# Editing a minibinder against a DUF1801 domain protein

The surface this binder covers is a set of strands bearing aromatic and other nonpolar side chains, edged by loops rich in glycine and basic residues. It belongs to a DUF1801 domain-containing protein from a Gemmatimonadota bacterium, and the 67-residue minibinder meets it mainly with two helices and nearby loops. All structures and binding outcomes here are computational estimates, and none has been measured.

Target sequence: MYGSPPKTFDELIAPFDPETRETAEWLRTLILESFPHLEEGIYGGVKLANALYSVDSPNSVVLGIQPTEGLVKLFIHDPEHLGRSSFKLEGRGKHMRHIKFTAPPDERRDELVELMRIPVERRS

Starting binder: MIKMTAEELKEEFKKLFKGFDGKIDNDFGYAVVVSVLKDNGYTNIPDDEEDYTNEEILELADKYLDQ

Here is the predicted structure of the unmutated complex.
Amino acid sequence: MYGSPPKTFDELIAPFDPETRETAEWLRTLILESFPHLEEGIYGGVKLANALYSVDSPNSVVLGIQPTEGLVKLFIHDPEHLGRSSFKLEGRGKHMRHIKFTAPPDERRDELVELMRIPVERRS
Amino acid sequence: MIKMTAEELKEEFKKLFKGFDGKIDNDFGYAVVVSVLKDNGYTNIPDDEEDYTNEEILELADKYLDQ
């Protein structure tokens, strides 16, 4: 069975369950409302694709949204400068890590915005 | 959890790079490739590899997929 690589955010999330789609949409809305200067692009193939948020093209990625089966990964640049956080940063990259969400973190909205603001401002 | 065969992963990683005019942001590329490899059960991935070119990231992925 074959599909086409997603070209829009709606196409990116369409294959996933409702809770995953809701979480991804929540994160996207938060990013775009909080940091309207970032450029959104959809990159990847049929089974592995991401929404990337960059300052001046895909070469300056500060945030990324990757829907997966059962959760959404939020990739965040510059973990060295994030300081202490109650969010669990995962991954092995020196310069980019990710946070896993199984649901919109409504109660922690402001805390998440301030975390993301750090790399966004450093690369803007 | 997404489960893909090694051959599917190789193909998806190549497609990931196409959105950057043949180049991927190195920090993002490494983080995504390593994260997806771990999701698919590849756990012997070294830390602290942040200076890879796009080609080196793909070669690293092929190394672990061919185990």
């Amino acid at each position: 069975m074959y599909g086409s690589p997603p070209k829009t955010f709606d196409e990116l999330i369409a294959p996933f369950d409702p809770e995953t789609r809701e979480t991804a949409e929540w994160l996207r809305t938060l990013i775009l409302e909080s940091f309207p200067h970032l450029e959104e692009g959809i990159y990847g193939g049929v089974k592995l694709a991401n929404a990337l948020y960059s300052v001046d093209s895909p070469n300056s990625v500060v945030l990324g949204i990757q829907p997966t089966e059962g959760l959404v990964k939020l990739f965040i640049h510059d973990p060295e400068h994030l300081g202490r956080s109650s969010f669990k940063l995962e991954g092995r990259g020196k310069h980019m890590r990710h946070i896993k969400f199984t649901a919109p973190p409504d109660e922690r909205r402001d805390e998440l915005v301030e975390l993301m603001r750090i790399p966004v401002e450093r690369r803007s | 959890m997404i489960k893909m065969t090694a051959e599917e992963l190789k193909e998806e990683f190549k497609k990931l790079f196409k959105g950057f005019d043949g180049k991927i942001d190195n920090d993002f590329g490494y983080a995504v490739v390593v994260s997806v490899l771990k999701d698919n059960g590849y756990t012997n991935i070294p830390d602290d590899e942040e200076d890879y070119t796009n080609e080196e990231i793909l070669e690293l992925a092929d190394k672990y997929l061919d185990q």

Each variant edits the running best, initially the starting binder, and is compared with it. An edit is carried forward only when its variant becomes the running best.

Variant 1. With Phe13Met and Pro46Ala, the modelled interface deteriorates sharply. Phe13, in the binder's first helix, had rested on the target's Leu48, while loop residue Pro46 only grazed the target's Arg92. The variant has no reliable predicted placement. Losing an aromatic contact or a rigid proline could each matter.

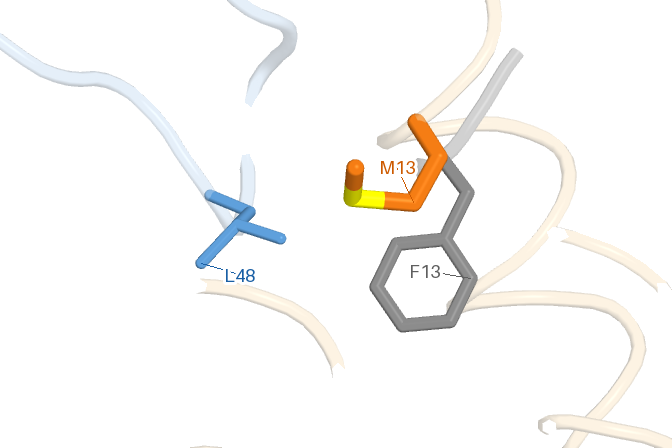
Phe13Met beside the target's Leu48, with the old side chain gray, the new one orange and target residues blue. The close-ups each come from a single predicted structure, whose polar contacts are dashed; the description keeps to bonds found in a majority of the models.

Variant 2. Ser35Glu makes the modelled interface deteriorate. In the second helix, serine hydrogen-bonds to the target's Lys73 and sits against its Phe75. Glutamate gives up both and touches the target's His98 instead. Although its charge complements lysine, it is probably too long for this spot.

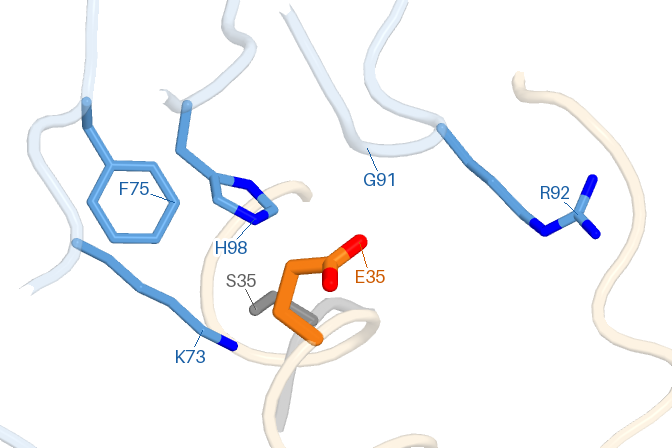
Ser35Glu with the target's Lys73, Phe75, Arg92 and His98.

Variant 3. Lys15Ala, Gly19Ser and Asp62Phe together improve the modelled interface, giving a new running best. In the first helix, Ser19 lies against the target's Tyr43, which glycine hardly reached, and hydrogen-bonds to the backbone of its Gly44. Ala15 loses most of lysine's contact with the target's Gly45, and position 62 makes no lasting contact either way. Serine is a plausible contributor, but it is not tested alone.

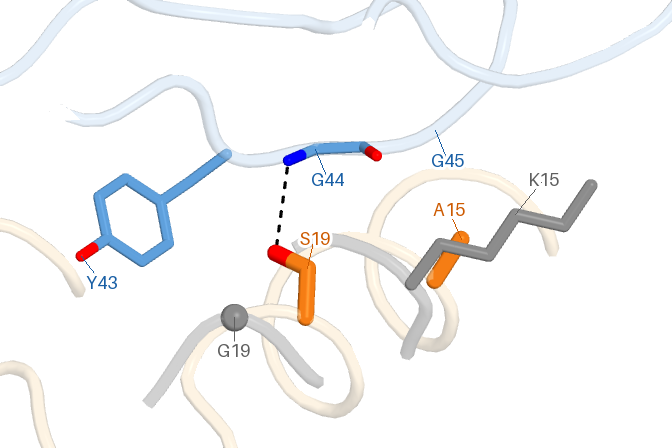
Gly19Ser and Lys15Ala with the target's Tyr43, Gly44 and Gly45.

Variant 4. Ile45Val and Asp48Trp improve the modelled interface, and both loop edits are kept. Val45 retains a backbone hydrogen bond to the target's Arg92 and now also leans on it. Trp48 merely brushes that arginine, while the binder's Glu50 takes over aspartate's contacts with the target's Gly93 and Lys94. The gain may come from the loop settling differently.

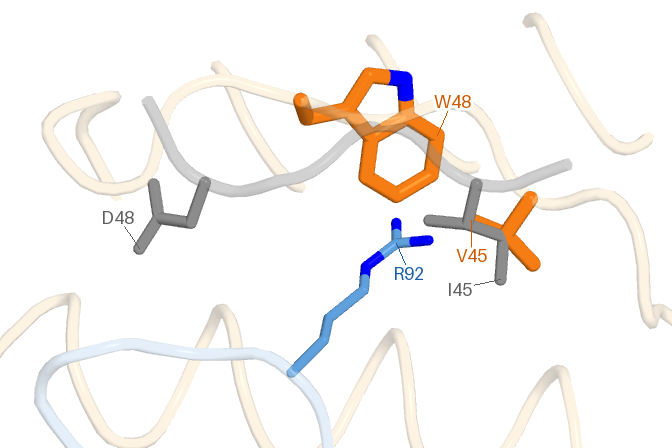
Asp48Trp and Ile45Val near the target's Arg92, with the old binder laid onto the new pose.

Variant 5. Phe28Trp causes a large deterioration in the modelled interface. In the second helix, phenylalanine nestles among the target's Asn50, Leu52, Phe75 and Met96. Tryptophan trades Asn50 for Gly64, and the binder's neighbouring Asp27 loses its salt bridge to the target's Arg123. The larger ring seems to overfill the site.

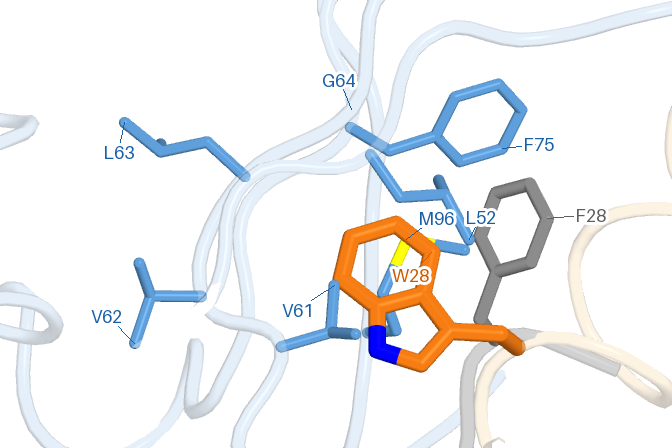
Phe28Trp among the target's Leu52, Gly64, Phe75 and Met96.

Variant 6. On Ala15His, the modelled interface improves, and this becomes the running best. Alanine scarcely reached the target's Gly44 and Gly45, whereas histidine rests against its Tyr2. The binder's Glu11 and Glu12 also engage that tyrosine, Glu12 through a hydrogen bond. The imidazole ring probably helps gather the target's N-terminal loop against the first helix.

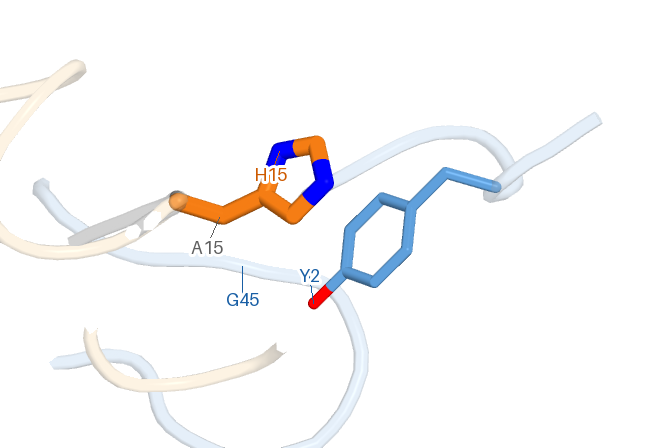
Ala15His with the target's Tyr2 and Gly45.

Variant 7. After Glu12Asp, the modelled interface deteriorates. Aspartate keeps glutamate's hydrogen bonds to the target's Tyr2 and to the backbone of its Lys47 and Leu48, even adding one to the Val46 backbone. However, the binder's Leu16 leaves the target's Leu48, and Ser19 stops resting on the target's Tyr43. The shorter acid may hold the helix in a less favorable position.

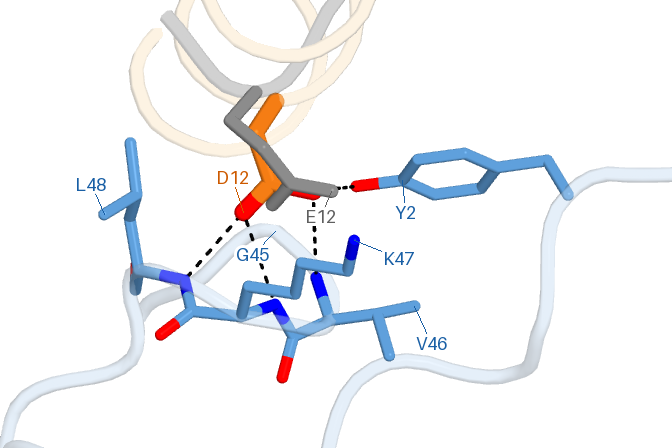
Glu12Asp with the target's Tyr2 and its Gly45 to Leu48 loop.

Variant 8. Met4Gln, Leu16Lys and Asp39Leu make the modelled interface deteriorate severely. No dependable binding pose emerges. Previously, Met4 lay on the target's Lys47, Leu16 covered its Gly44 and Leu48, and Asp39 paired with its Lys73. A charge in a nonpolar contact and a lost salt bridge are both plausible causes.

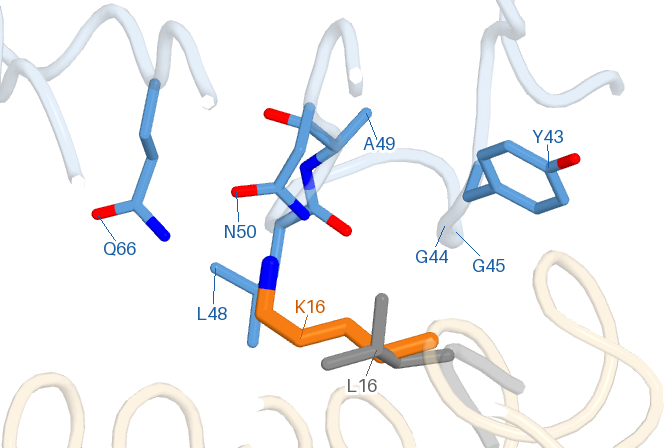
Leu16Lys near the target's Gly44, Leu48 and Asn50, with the variant laid onto the earlier pose.

Variant 9. With His15Trp, Ala31Tyr and Pro46Tyr comes a large deterioration in the modelled interface. Trp15 exchanges the target's Tyr2 for Pro5 and Gly45, and Tyr46 touches the target's Arg92 without proline's backbone hydrogen bond. Tyr31 keeps alanine's contacts with the target's Phe75 and Met96 and adds hydrogen bonds to its Glu90 and His98. Yet the binder's Phe13 and Leu16 both leave the target's Leu48, suggesting that the added bulk shifts the binder.

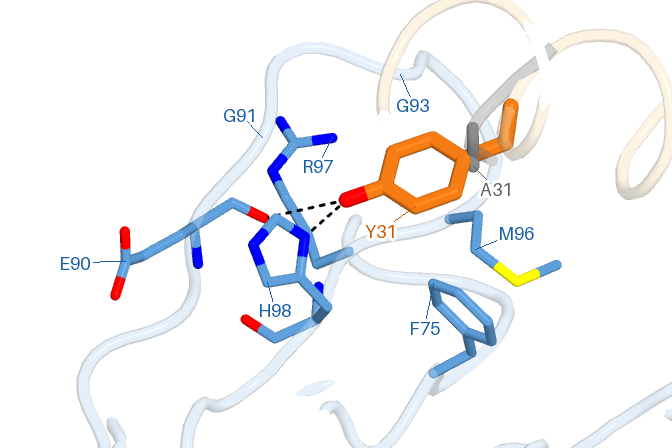
Ala31Tyr with the target's Phe75, Glu90, Met96 and His98.

Variant 10. Glu12Arg alone makes the modelled interface deteriorate drastically. The binder can no longer be placed with confidence. Glutamate can accept hydrogen bonds from the backbone NH groups of the target's Lys47 and Leu48. Arginine, a bulky donor, probably cannot take that role and would bring positive charge close to the lysine.

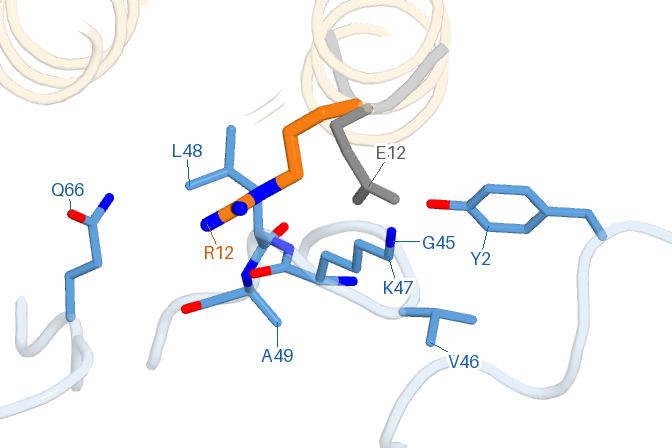
Glu12Arg near the target's Tyr2, Lys47 and Leu48, with the variant laid onto the earlier pose.

Variant 11. Under Lys23Ser, Asp27Glu and Glu50Ile, the modelled interface deteriorates. Ser23 engages the target's Pro58 and Asn59 more closely than lysine did, and Glu27 preserves the bonds to its His77 and Arg123. Ile50, however, abandons the target's Gly93 and Lys94. Its hydrocarbon side chain cannot replace glutamate's hydrogen bond, which may account for part of the loss.

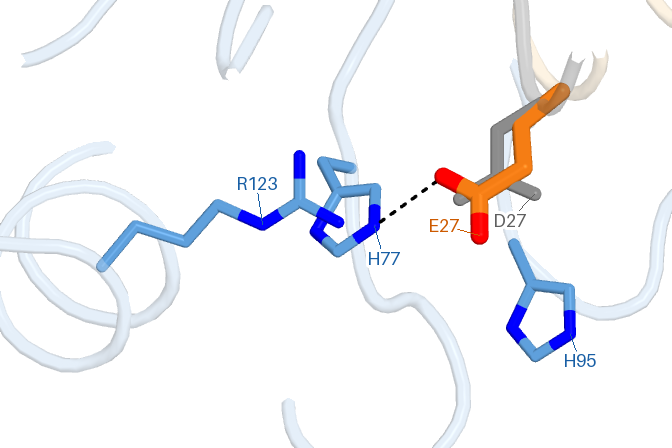
Asp27Glu with the target's His77, His95 and Arg123.

Variant 12. Met4Leu and Glu11Lys make the modelled interface deteriorate greatly. Leu4 hardly reaches the target's Lys47, where methionine lay, while Lys11 still touches its Tyr2. The binder's Leu16 again comes off the target's Leu48. Poorer packing and a charge reversal on the helix facing a lysine-bearing loop could both contribute.

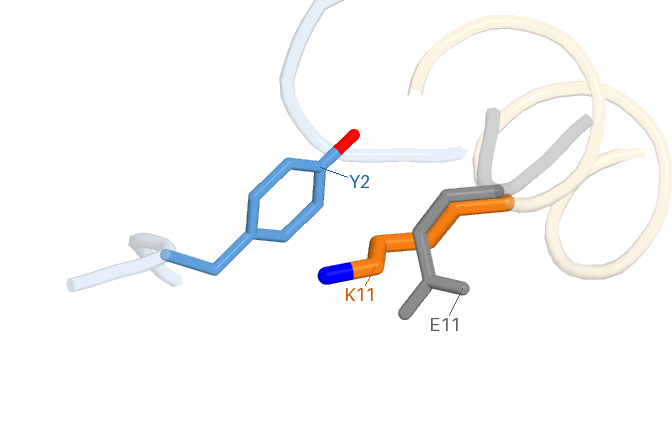
Glu11Lys beside the target's Tyr2.

Variant 13. Given Glu11Lys and His15Ala, the modelled interface deteriorates. Neither new side chain holds the target's Tyr2, and the binder's Glu12 also stops packing against it. This fits the earlier gain from histidine, although the lysine may share responsibility.

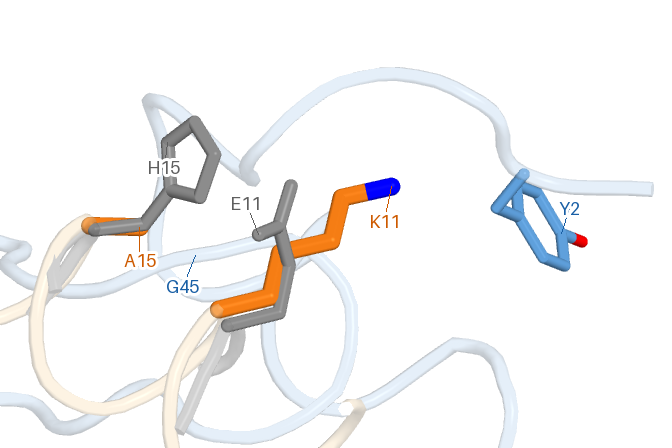
His15Ala and Glu11Lys with the target's Tyr2 and Gly45.

Variant 14. Glu12Val, Leu16Ala and Asp39Leu bring a steep deterioration in the modelled interface. The prediction yields no trustworthy pose. Valine lacks the carboxylate that bonded to the target's Lys47 and Leu48 backbone, alanine offers less cover for Leu48, and leucine cannot form a salt bridge with the target's Lys73. Their separate costs are unknown.

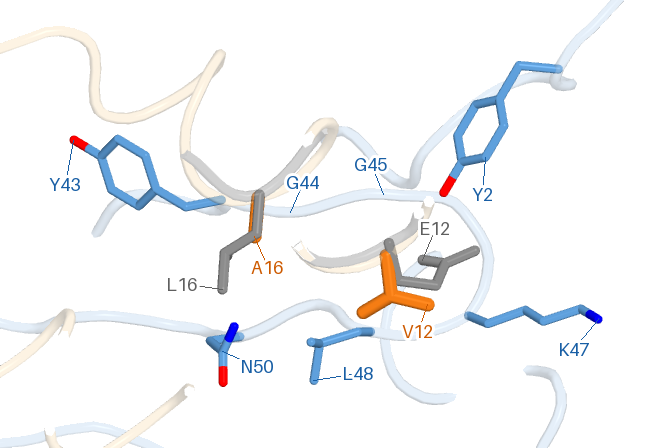
Glu12Val and Leu16Ala near the target's Tyr2, Gly44, Lys47 and Leu48, with the variant laid onto the earlier pose.

Variant 15. Asp47Glu leaves the modelled interface essentially unchanged, so the running best stays. Either acid in this binder loop only skims the target's Arg92. With the charge preserved and so little contact, length seems to matter little.

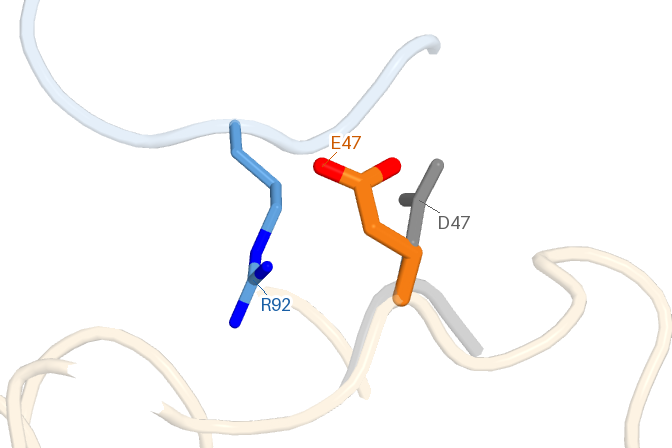
Asp47Glu near the target's Arg92.

Variant 16. With Glu11Lys and Val32Asn, the modelled interface deteriorates heavily. Lys11 remains against the target's Tyr2. In the second helix, Asn32 swaps valine's contact with the target's Phe75 for hydrogen bonds to its Asn50 and Gln66, while the binder's Phe13 and Leu16 lose the target's Leu48. The new bonds may not repay the lost nonpolar packing, though the lysine could also be costly.

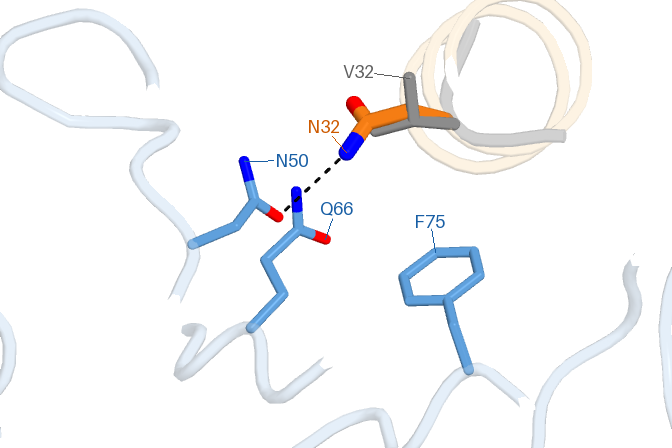
Val32Asn with the target's Asn50, Gln66 and Phe75.

Variant 17. His15Trp, Ile24Trp and Glu50Gln make the modelled interface deteriorate sharply. Trp15 again leaves the target's Tyr2. Loop residue Ile24 had fitted against the target's Tyr43, Leu52 and Val61, but tryptophan only grazes its Pro58 and Asn59, perhaps being too large to fit. Gln50 still touches the target's Lys94, without glutamate's hydrogen bond to its backbone.

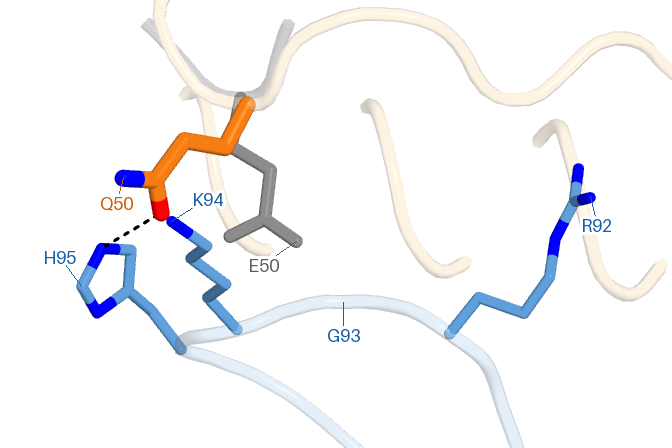
Glu50Gln with the target's Arg92, Gly93, Lys94 and His95.

The overall best is variant 6, which carries Lys15His, Gly19Ser, Ile45Val, Asp48Trp and Asp62Phe. Its interface is confidently modelled and greatly improved over the start.

Final binder: MIKMTAEELKEEFKHLFKSFDGKIDNDFGYAVVVSVLKDNGYTNVPDWEEDYTNEEILELAFKYLDQ

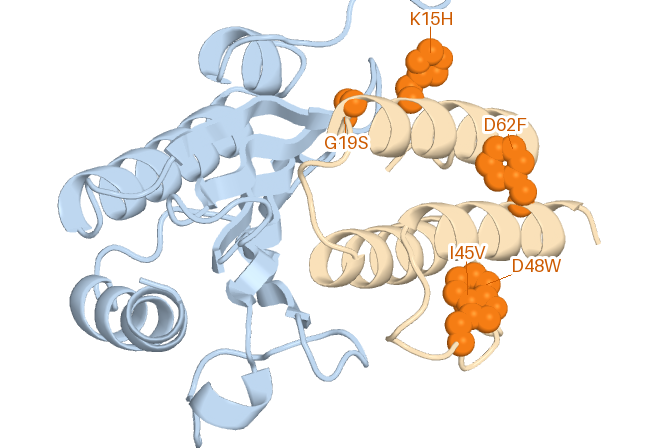
The final complex, with the target pale blue, the binder pale orange and side chains that differ from the start as orange spheres.

Against this target, the predictions favor a closely fitted nonpolar center. The binder's Phe28, Ala31 and Val32 cover the target's Phe75 region, Ile24 meets its Tyr43, Leu52 and Val61, and Phe13 and Leu16 cover its Leu48. Single edits support phenylalanine at binder position 28, glutamate at 12 for the backbone of the target's Lys47 and Leu48, histidine at 15 for its Tyr2, and a small serine at 35 for its Lys73.

With less direct evidence, the models favor serine at binder position 19 and acids at 27, 39 and 50, facing the target's Arg123, Lys73 and Lys94 respectively. They disfavor tryptophan at binder position 28, aspartate or especially arginine at 12, glutamate at 35, and combinations that pull Leu16 off the target's Leu48. Extra hydrogen bonds do not ensure a better predicted interface when existing packing is lost.